Engineer: An isoleucine stands out at this site, a hydrophobic side chain amid glycines and arginines. It belongs to our target, a K Homology domain-containing protein from the Asgard group.

Target: MHFQETVRVPMERVGVIVGRNGRVRKRIEELTNTKIEVDSEGTVTIRSPEDSDDPVLAWRARDIIRAMARGFSPKNALTLIDEDARLVVVSLREIVGPSPNQLKRVAGRIIGERGRTRRVIERTTETKISVYGKTVSLIGFDPGLQYAHKAVDMLIGGAPHNAVYAMLERARRQMTRLEAELWEDTDL

Starting 68-residue minibinder: SDESFAKEFEEYQRRRKAVDIAIGKGDKELARKLLKKLATNPDYRFIFEDLAENYDDEFSDIFKKYLQ

Modelled complex:
Amino acid sequence: MHFQETVRVPMERVGVIVGRNGRVRKRIEELTNTKIEVDSEGTVTIRSPEDSDDPVLAWRARDIIRAMARGFSPKNALTLIDEDARLVVVSLREIVGPSPNQLKRVAGRIIGERGRTRRVIERTTETKISVYGKTVSLIGFDPGLQYAHKAVDMLIGGAPHNAVYAMLERARRQMTRLEAELWEDTDL
Amino acid sequence: SDESFAKEFEEYQRRRKAVDIAIGKGDKELARKLLKKLATNPDYRFIFEDLAENYDDEFSDIFKKYLQ
């Protein structure tokens, strides 16, 4: 079975996605057993070998490319090789409508002064967040990723920052409790 | 305030994209100038830090110098 995926990427991100001497693209191809081509319009085509029956790796390559298109570094995007890692892309335009100032305001609330809000979310939930263009994107593992997504949703909905921080503090305590229970259950 | 959040995001995105664009055009002198300005301004240093792993080793000297 032959699988093909396409991703449109912003032209200014093509250099990051390909890397110097094609290094980033080649790394993705090696890790996912795919062929990746980028045209002059910013369309990225991802192809599996004809003898491949496993579309999951091609979907991983697609998500890695999407992550870089949405502002993630290659290093952060490549964590998506892990089958438990997830990419969430939140379209701000679809949620807040076509108002440019409303979109910028919401995006700014998520980043916070000198990046503080984003950093608190990332550190508390062990996620990576990219605010780029008209999207907010998250990479991480559950349950932290679910809490990070909730924090973003609260900020989009207008929640005060201190309410978001309080929710994150409760989430941190819950994640600590769950980890302690895991070690108790594993006889280690 | 709400208005300052919108202005800060606009400043963030403009600077973030300007570096990407300069590199995409092959304008290495402009890219280096922009990266230095981000690294040396406390209000924008977090943008510089976000960019540290986006570009290949051609700019590693700037990131090595200013991240230390």

Analyst: That is target I111, and binder F9, Y12 and F46 all lie against it. Every structure and outcome here is a computed prediction, with nothing measured. Each round edits the template, meaning the best binder so far.

Engineer: We begin with D20->F and D57->F. Binder D20 touches target E12 and forms a salt bridge with R13; D57 grazes target R20 and R23. What are these edits likely to do to binding?

Analyst: Likely diminish it greatly, so the template stays. No reliable pose emerges, leaving new contacts unknown. Removing acids near arginines is a plausible cause.

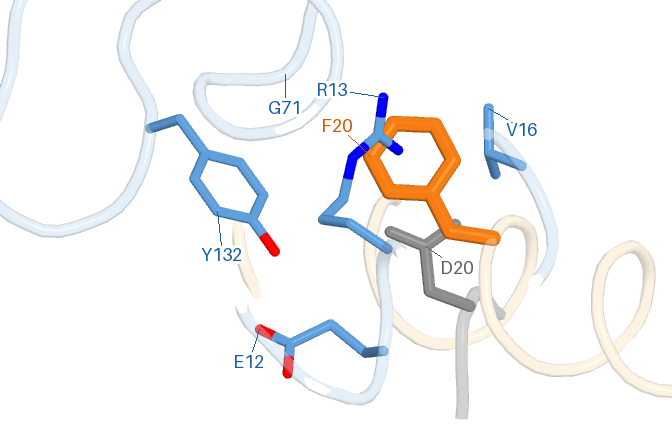
D20->F near target E12, R13 and Y132, with the old side chain gray, the new one orange and target residues blue. The close-ups each come from a single predicted structure, whose polar contacts are dashed; the text counts only contacts that most of the models share.

Engineer: Judge F9->Y with I21->N. F9 nestles among target K104, A107, I111 and V131, while I21 brushes E12. Does predicted binding drop?

Analyst: Yes, it drops. Y9 keeps those neighbors and hydrogen-bonds to the target's G133 backbone, but binder Q13 loses that same bond. The hydroxyl may merely displace an existing partner, though N21 could also contribute.

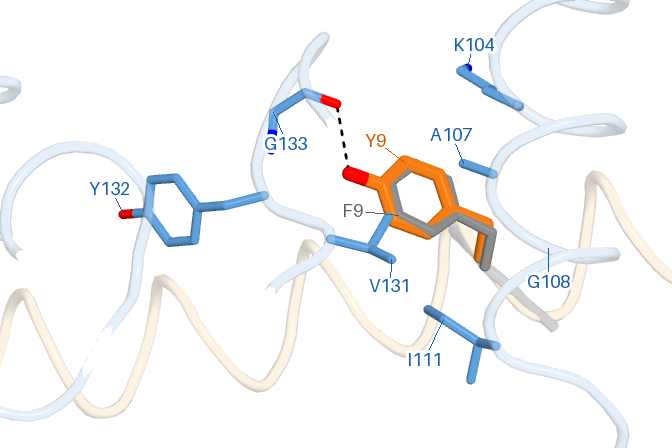
F9->Y among target K104, A107, I111, V131 and G133.

Engineer: Verdict on F5->W with E53->R? F5 covers target G108, R109 and H161; E53 skims S73 and P74.

Analyst: Detrimental, by prediction. W5 additionally reaches R105 and G112, but R53 puts positive charge near target R118. Repulsion may outweigh the wider contact.

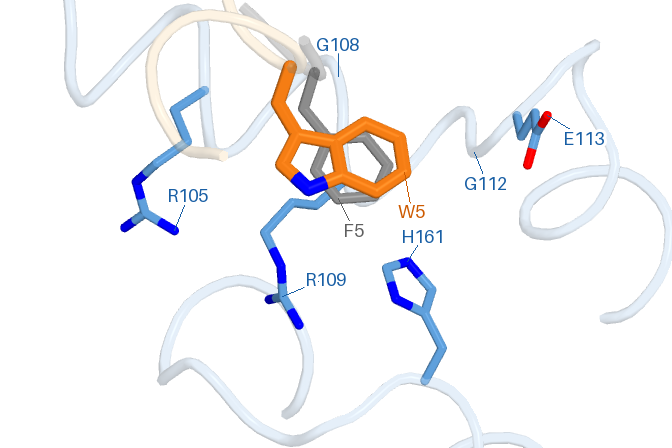
F5->W beside target R105, G108, R109, G112 and H161.

Engineer: Next are E10->D, D43->E and N54->I. The acids pair with target K104 and R114 respectively, and N54 touches V16 and S73. Would these edits compromise the binder's hold?

Analyst: Yes, they likely would. Both salt bridges survive and I54 keeps the same neighbors, so the contacts don't explain the loss.

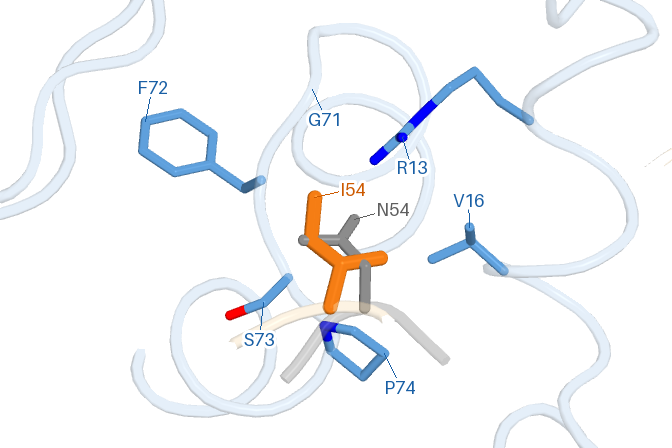
N54->I near target R13, V16 and S73.

Engineer: What are Y12->A and P42->K likely to do to binding? Binder Y12 rests against target I111, and P42 just reaches R114.

Analyst: Likely diminish it sharply. A12 loses contact, K42 lies against the like-charged R114, and binder Q13 loses its G133 bond. Uncovering part of I111 may be costly here, but neither edit is isolated.

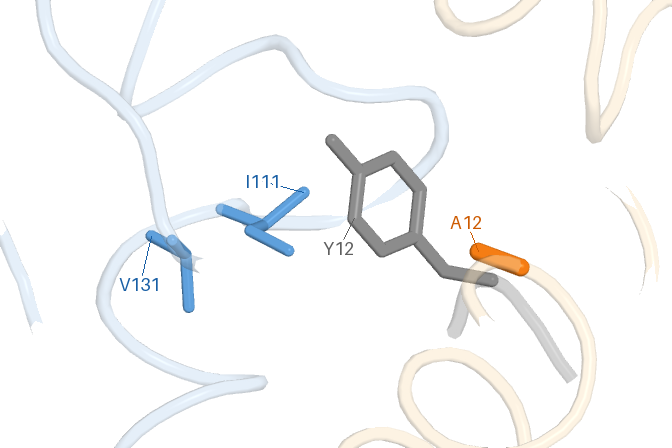
Y12->A beside target I111 and V131.

Engineer: Judge K33->E with N54->D. K33 has no lasting target contact; N54 sits against target V16 and S73. Does predicted binding drop?

Analyst: No, it climbs, and both edits enter the template. D54 keeps those neighbors and adds a salt bridge to target R13, which isoleucine could not offer. E33 makes no contact, though its negative charge may also suit this basic site.

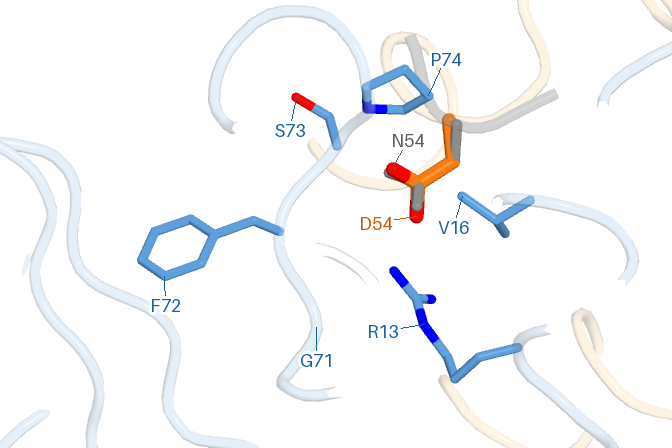
N54->D near target R13, V16 and S73.

Engineer: Verdict on R15->K with D20->Q? Binder R15 makes no consistent contact, while D20 touches target E12 and pairs with R13.

Analyst: Predicted to be detrimental. K15 also stays clear, and Q20 only brushes those partners. The salt bridge goes, as do binder contacts with target Y132, G133 and S73; together these losses may explain the decline.

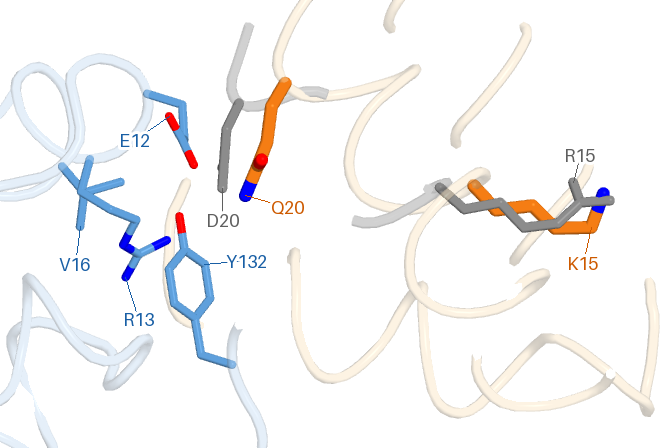
D20->Q and R15->K, with target E12, R13, V16 and Y132.

Engineer: Now A6->M, K17->W and D54->W. A6 touches target K104 and R105, K17 meets Y132, and D54 contacts R13, V16 and S73. Would the hold be compromised?

Analyst: Yes, likely severely. M6 adds N101 and W17 keeps Y132, but W54 gives up R13 and V16, holding only S73. Binder F9 and F46 both leave I111, suggesting that the added bulk shifts the binder off its hydrophobic seat.

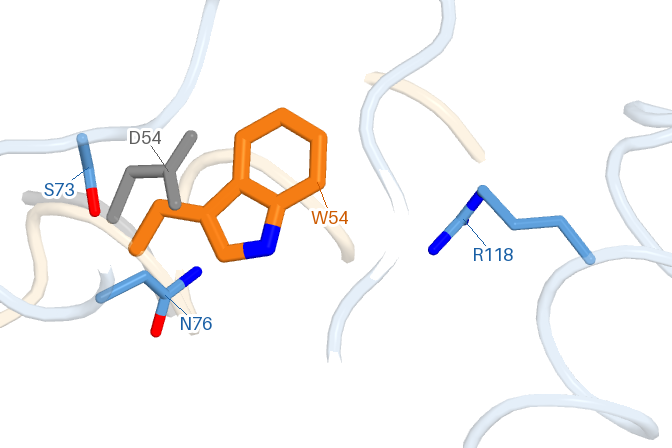
D54->W near target S73, N76 and R118, with the old binder overlaid on the new pose.

Engineer: What are F5->L, E8->M and D20->Q likely to do to binding? F5 covers target R105, G108, R109 and H161, E8 grazes E113, and D20 still meets E12 and R13.

Analyst: Likely enhance it, and all three carry forward. L5 lies over G108, R109 and G112, M8 contacts E113, and binder D2 gains a salt bridge to R109. Methionine removes an acid beside an acid, which may help. Q20 again loses its salt bridge, so it may simply be carried by the others.

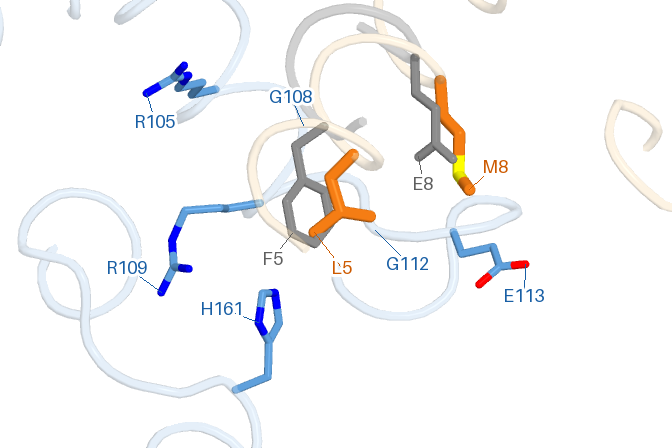
F5->L and E8->M along target G108, R109, G112 and E113.

Engineer: Judge E3->D, Y12->D and E53->R. E3 has no stable contact. Binder Y12 touches target I111 and now bonds to the R114 backbone; E53 hydrogen-bonds to S73 and N76. Does predicted binding drop?

Analyst: Yes, steeply. D3 gains a salt bridge to R105, but D12 loses contact and R53 merely touches S73. The lost hydrogen bonds and a charge near hydrophobic I111 are both plausible costs.

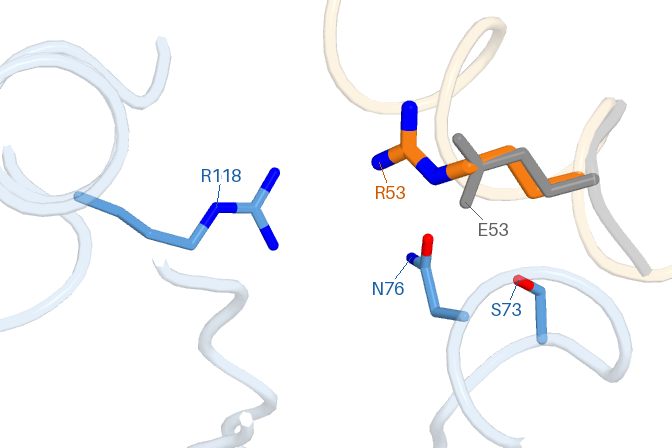
E53->R near target S73, N76 and R118.

Engineer: Verdict on F46->L with E53->I? F46 spans target I111, R114 and G115, and E53 bonds to S73 and N76.

Analyst: Strongly detrimental in the prediction. L46 retains only G115, and I53 touches S73 without hydrogen bonding. Leucine seems too short to replace the ring, although the lost glutamate may share the blame.

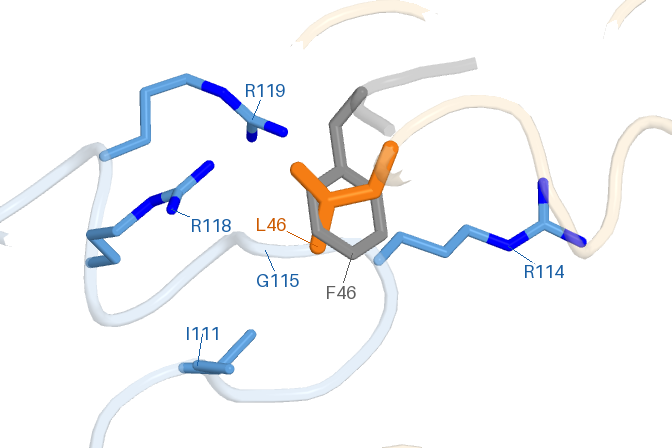
F46->L beside target I111, R114 and G115.

Engineer: Would L5->F with E58->Y compromise the hold? L5 lies over target G108, R109 and G112; E58 skims target R20.

Analyst: Unlikely; the hold probably stays about the same, and the template is unchanged. F5 regains R105 and H161, and Y58 leans on R20, but binder D2 loses R109. These changes may cancel.

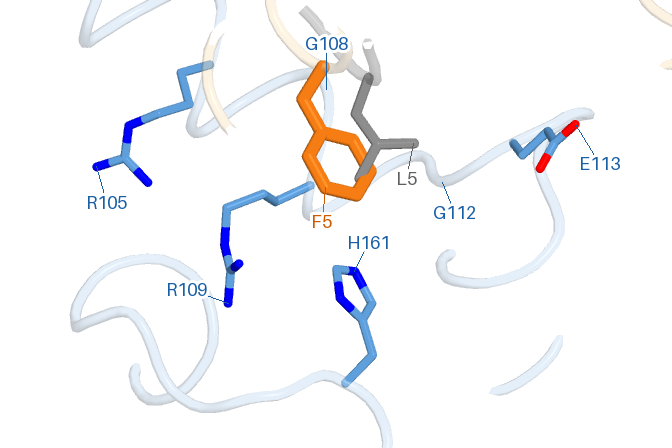
L5->F beside target R105, G108, R109 and H161.

Engineer: What are Y12->A and F59->L likely to do to binding? Y12 contacts target I111 and the R114 backbone; F59 makes no regular contact.

Analyst: Likely enhance it, and both join the template. Neither new residue holds the target, but binder M8 moves onto I111 and binder R16 regains a bond to the G71 backbone. Methionine, absent when alanine fared badly earlier, may fill in for the ring. The partner edit differs too, so that remains an inference.

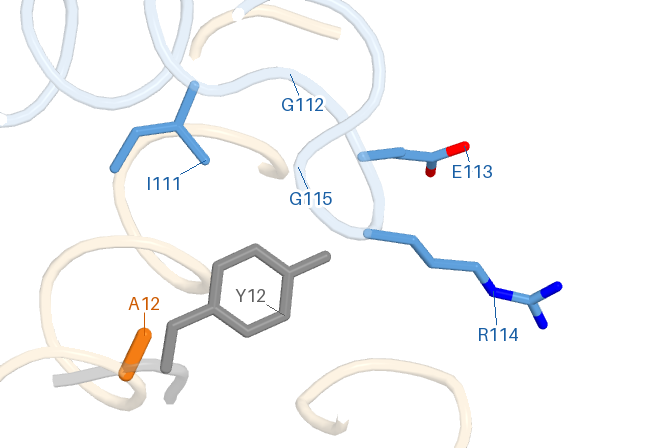
Y12->A near target I111 and R114.

Engineer: Judge A6->G, P42->K and S60->A. A6 touches target K104 and R105, P42 brushes R114, and S60 has no persistent contact. Does predicted binding drop?

Analyst: No, it holds about steady, so we keep the template. G6 loosens its contacts, K42 only grazes R114, and A60 stays clear. The methyl at position 6 appears dispensable.

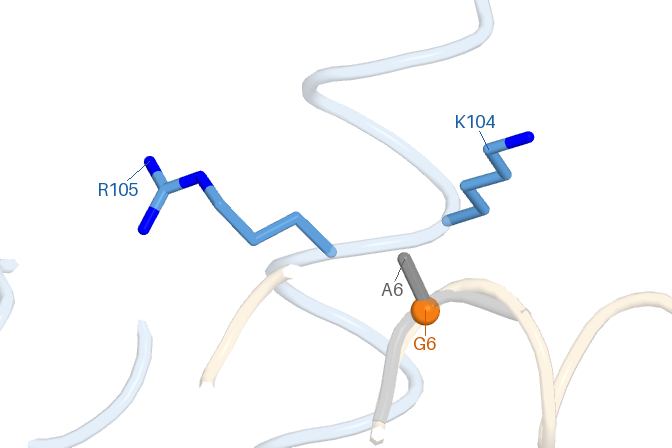
A6->G beside target K104 and R105.

Engineer: Verdict on A6->V, D50->E and D57->L? A6 meets target K104 and R105, D50 pairs with R118, and D57 now pairs with R23.

Analyst: Predicted to be highly detrimental. V6 and E50 keep their partners, but L57 touches R23 without a salt bridge. Binder F9 also loses V131, and R16 its G71 bond. The missing acid is one suspect; branched valine crowding the helix contact is another.

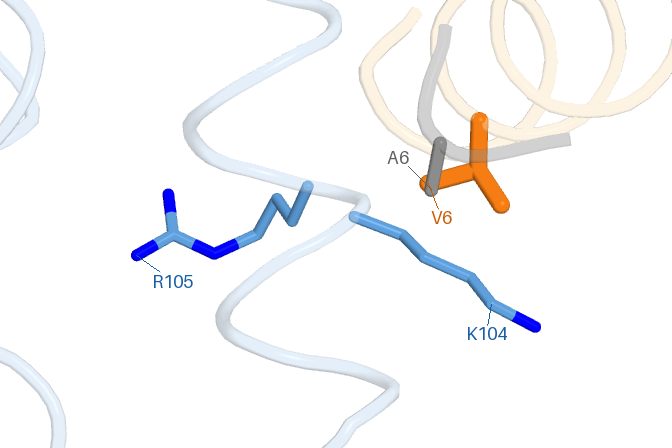
A6->V beside target K104 and R105.

Engineer: Would L5->I, E53->L and D57->K compromise the hold? L5 covers target G108, R109, G112 and E113, E53 skims S73, P74 and N76, and D57 pairs with R23.

Analyst: Yes, likely by a wide margin. I5 keeps only G108, L53 touches S73, and K57 sets like charge against R23. Binder M8 also leaves I111. Poorer coverage and repulsion probably add up.

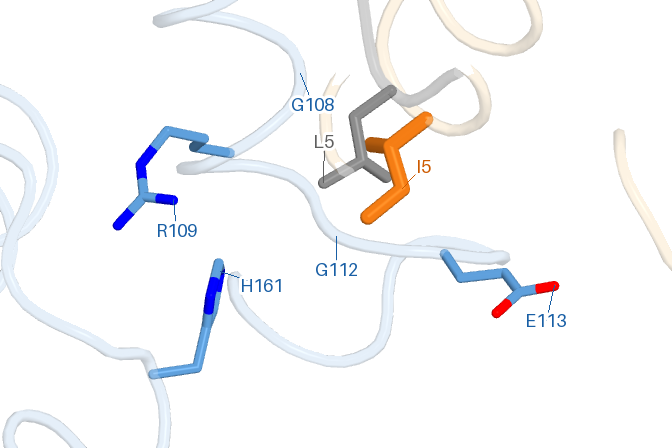
L5->I beside target G108, R109, G112 and E113.

Engineer: Which design comes out best overall?

Analyst: The template carrying F5->L, E8->M, Y12->A, D20->Q, K33->E, N54->D and F59->L. It is predicted to bind far better than the start, with a confidently modelled interface.

Final binder: SDESLAKMFEEAQRRRKAVQIAIGKGDKELARELLKKLATNPDYRFIFEDLAEDYDDELSDIFKKYLQ

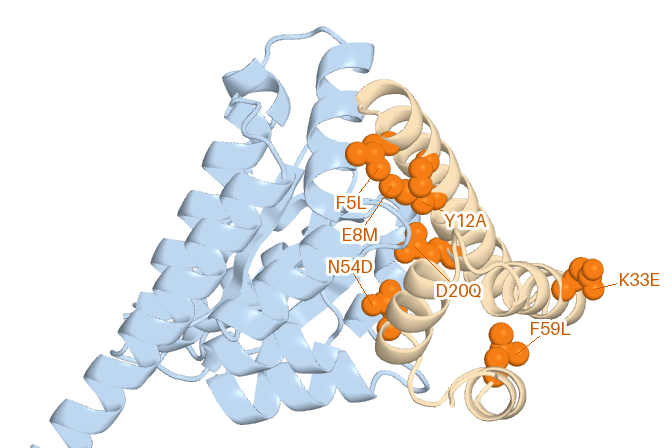
The final complex, with the target pale blue, the binder pale orange and side chains that differ from the start as orange spheres.

Engineer: What does this target want from a binder?

Analyst: The predictions favor hydrophobic cover for target I111, supplied by binder F9, F46 and M8. Position 5 suits leucine or phenylalanine over target G108 and R109, and position 12 can be small, apparently when M8 is present. Binder Q13 and R16 add hydrogen bonds to the backbones of target G133 and G71.

Around that core, they favor acids facing the target's basic residues: D2 with R105 and R109, E10 with K104, D43 with R114, D50 with R118, D54 with R13 and D57 with R23. Position 20 can manage with glutamine, which finally hydrogen-bonds to target R13 and Y132.

They disfavor hydrophobic or positive replacements for E53 and D57, hydrophobic ones for D54, larger residues at 6, tyrosine at 9 and leucine at 46. Every edit came with others, so these preferences are inferred from combinations.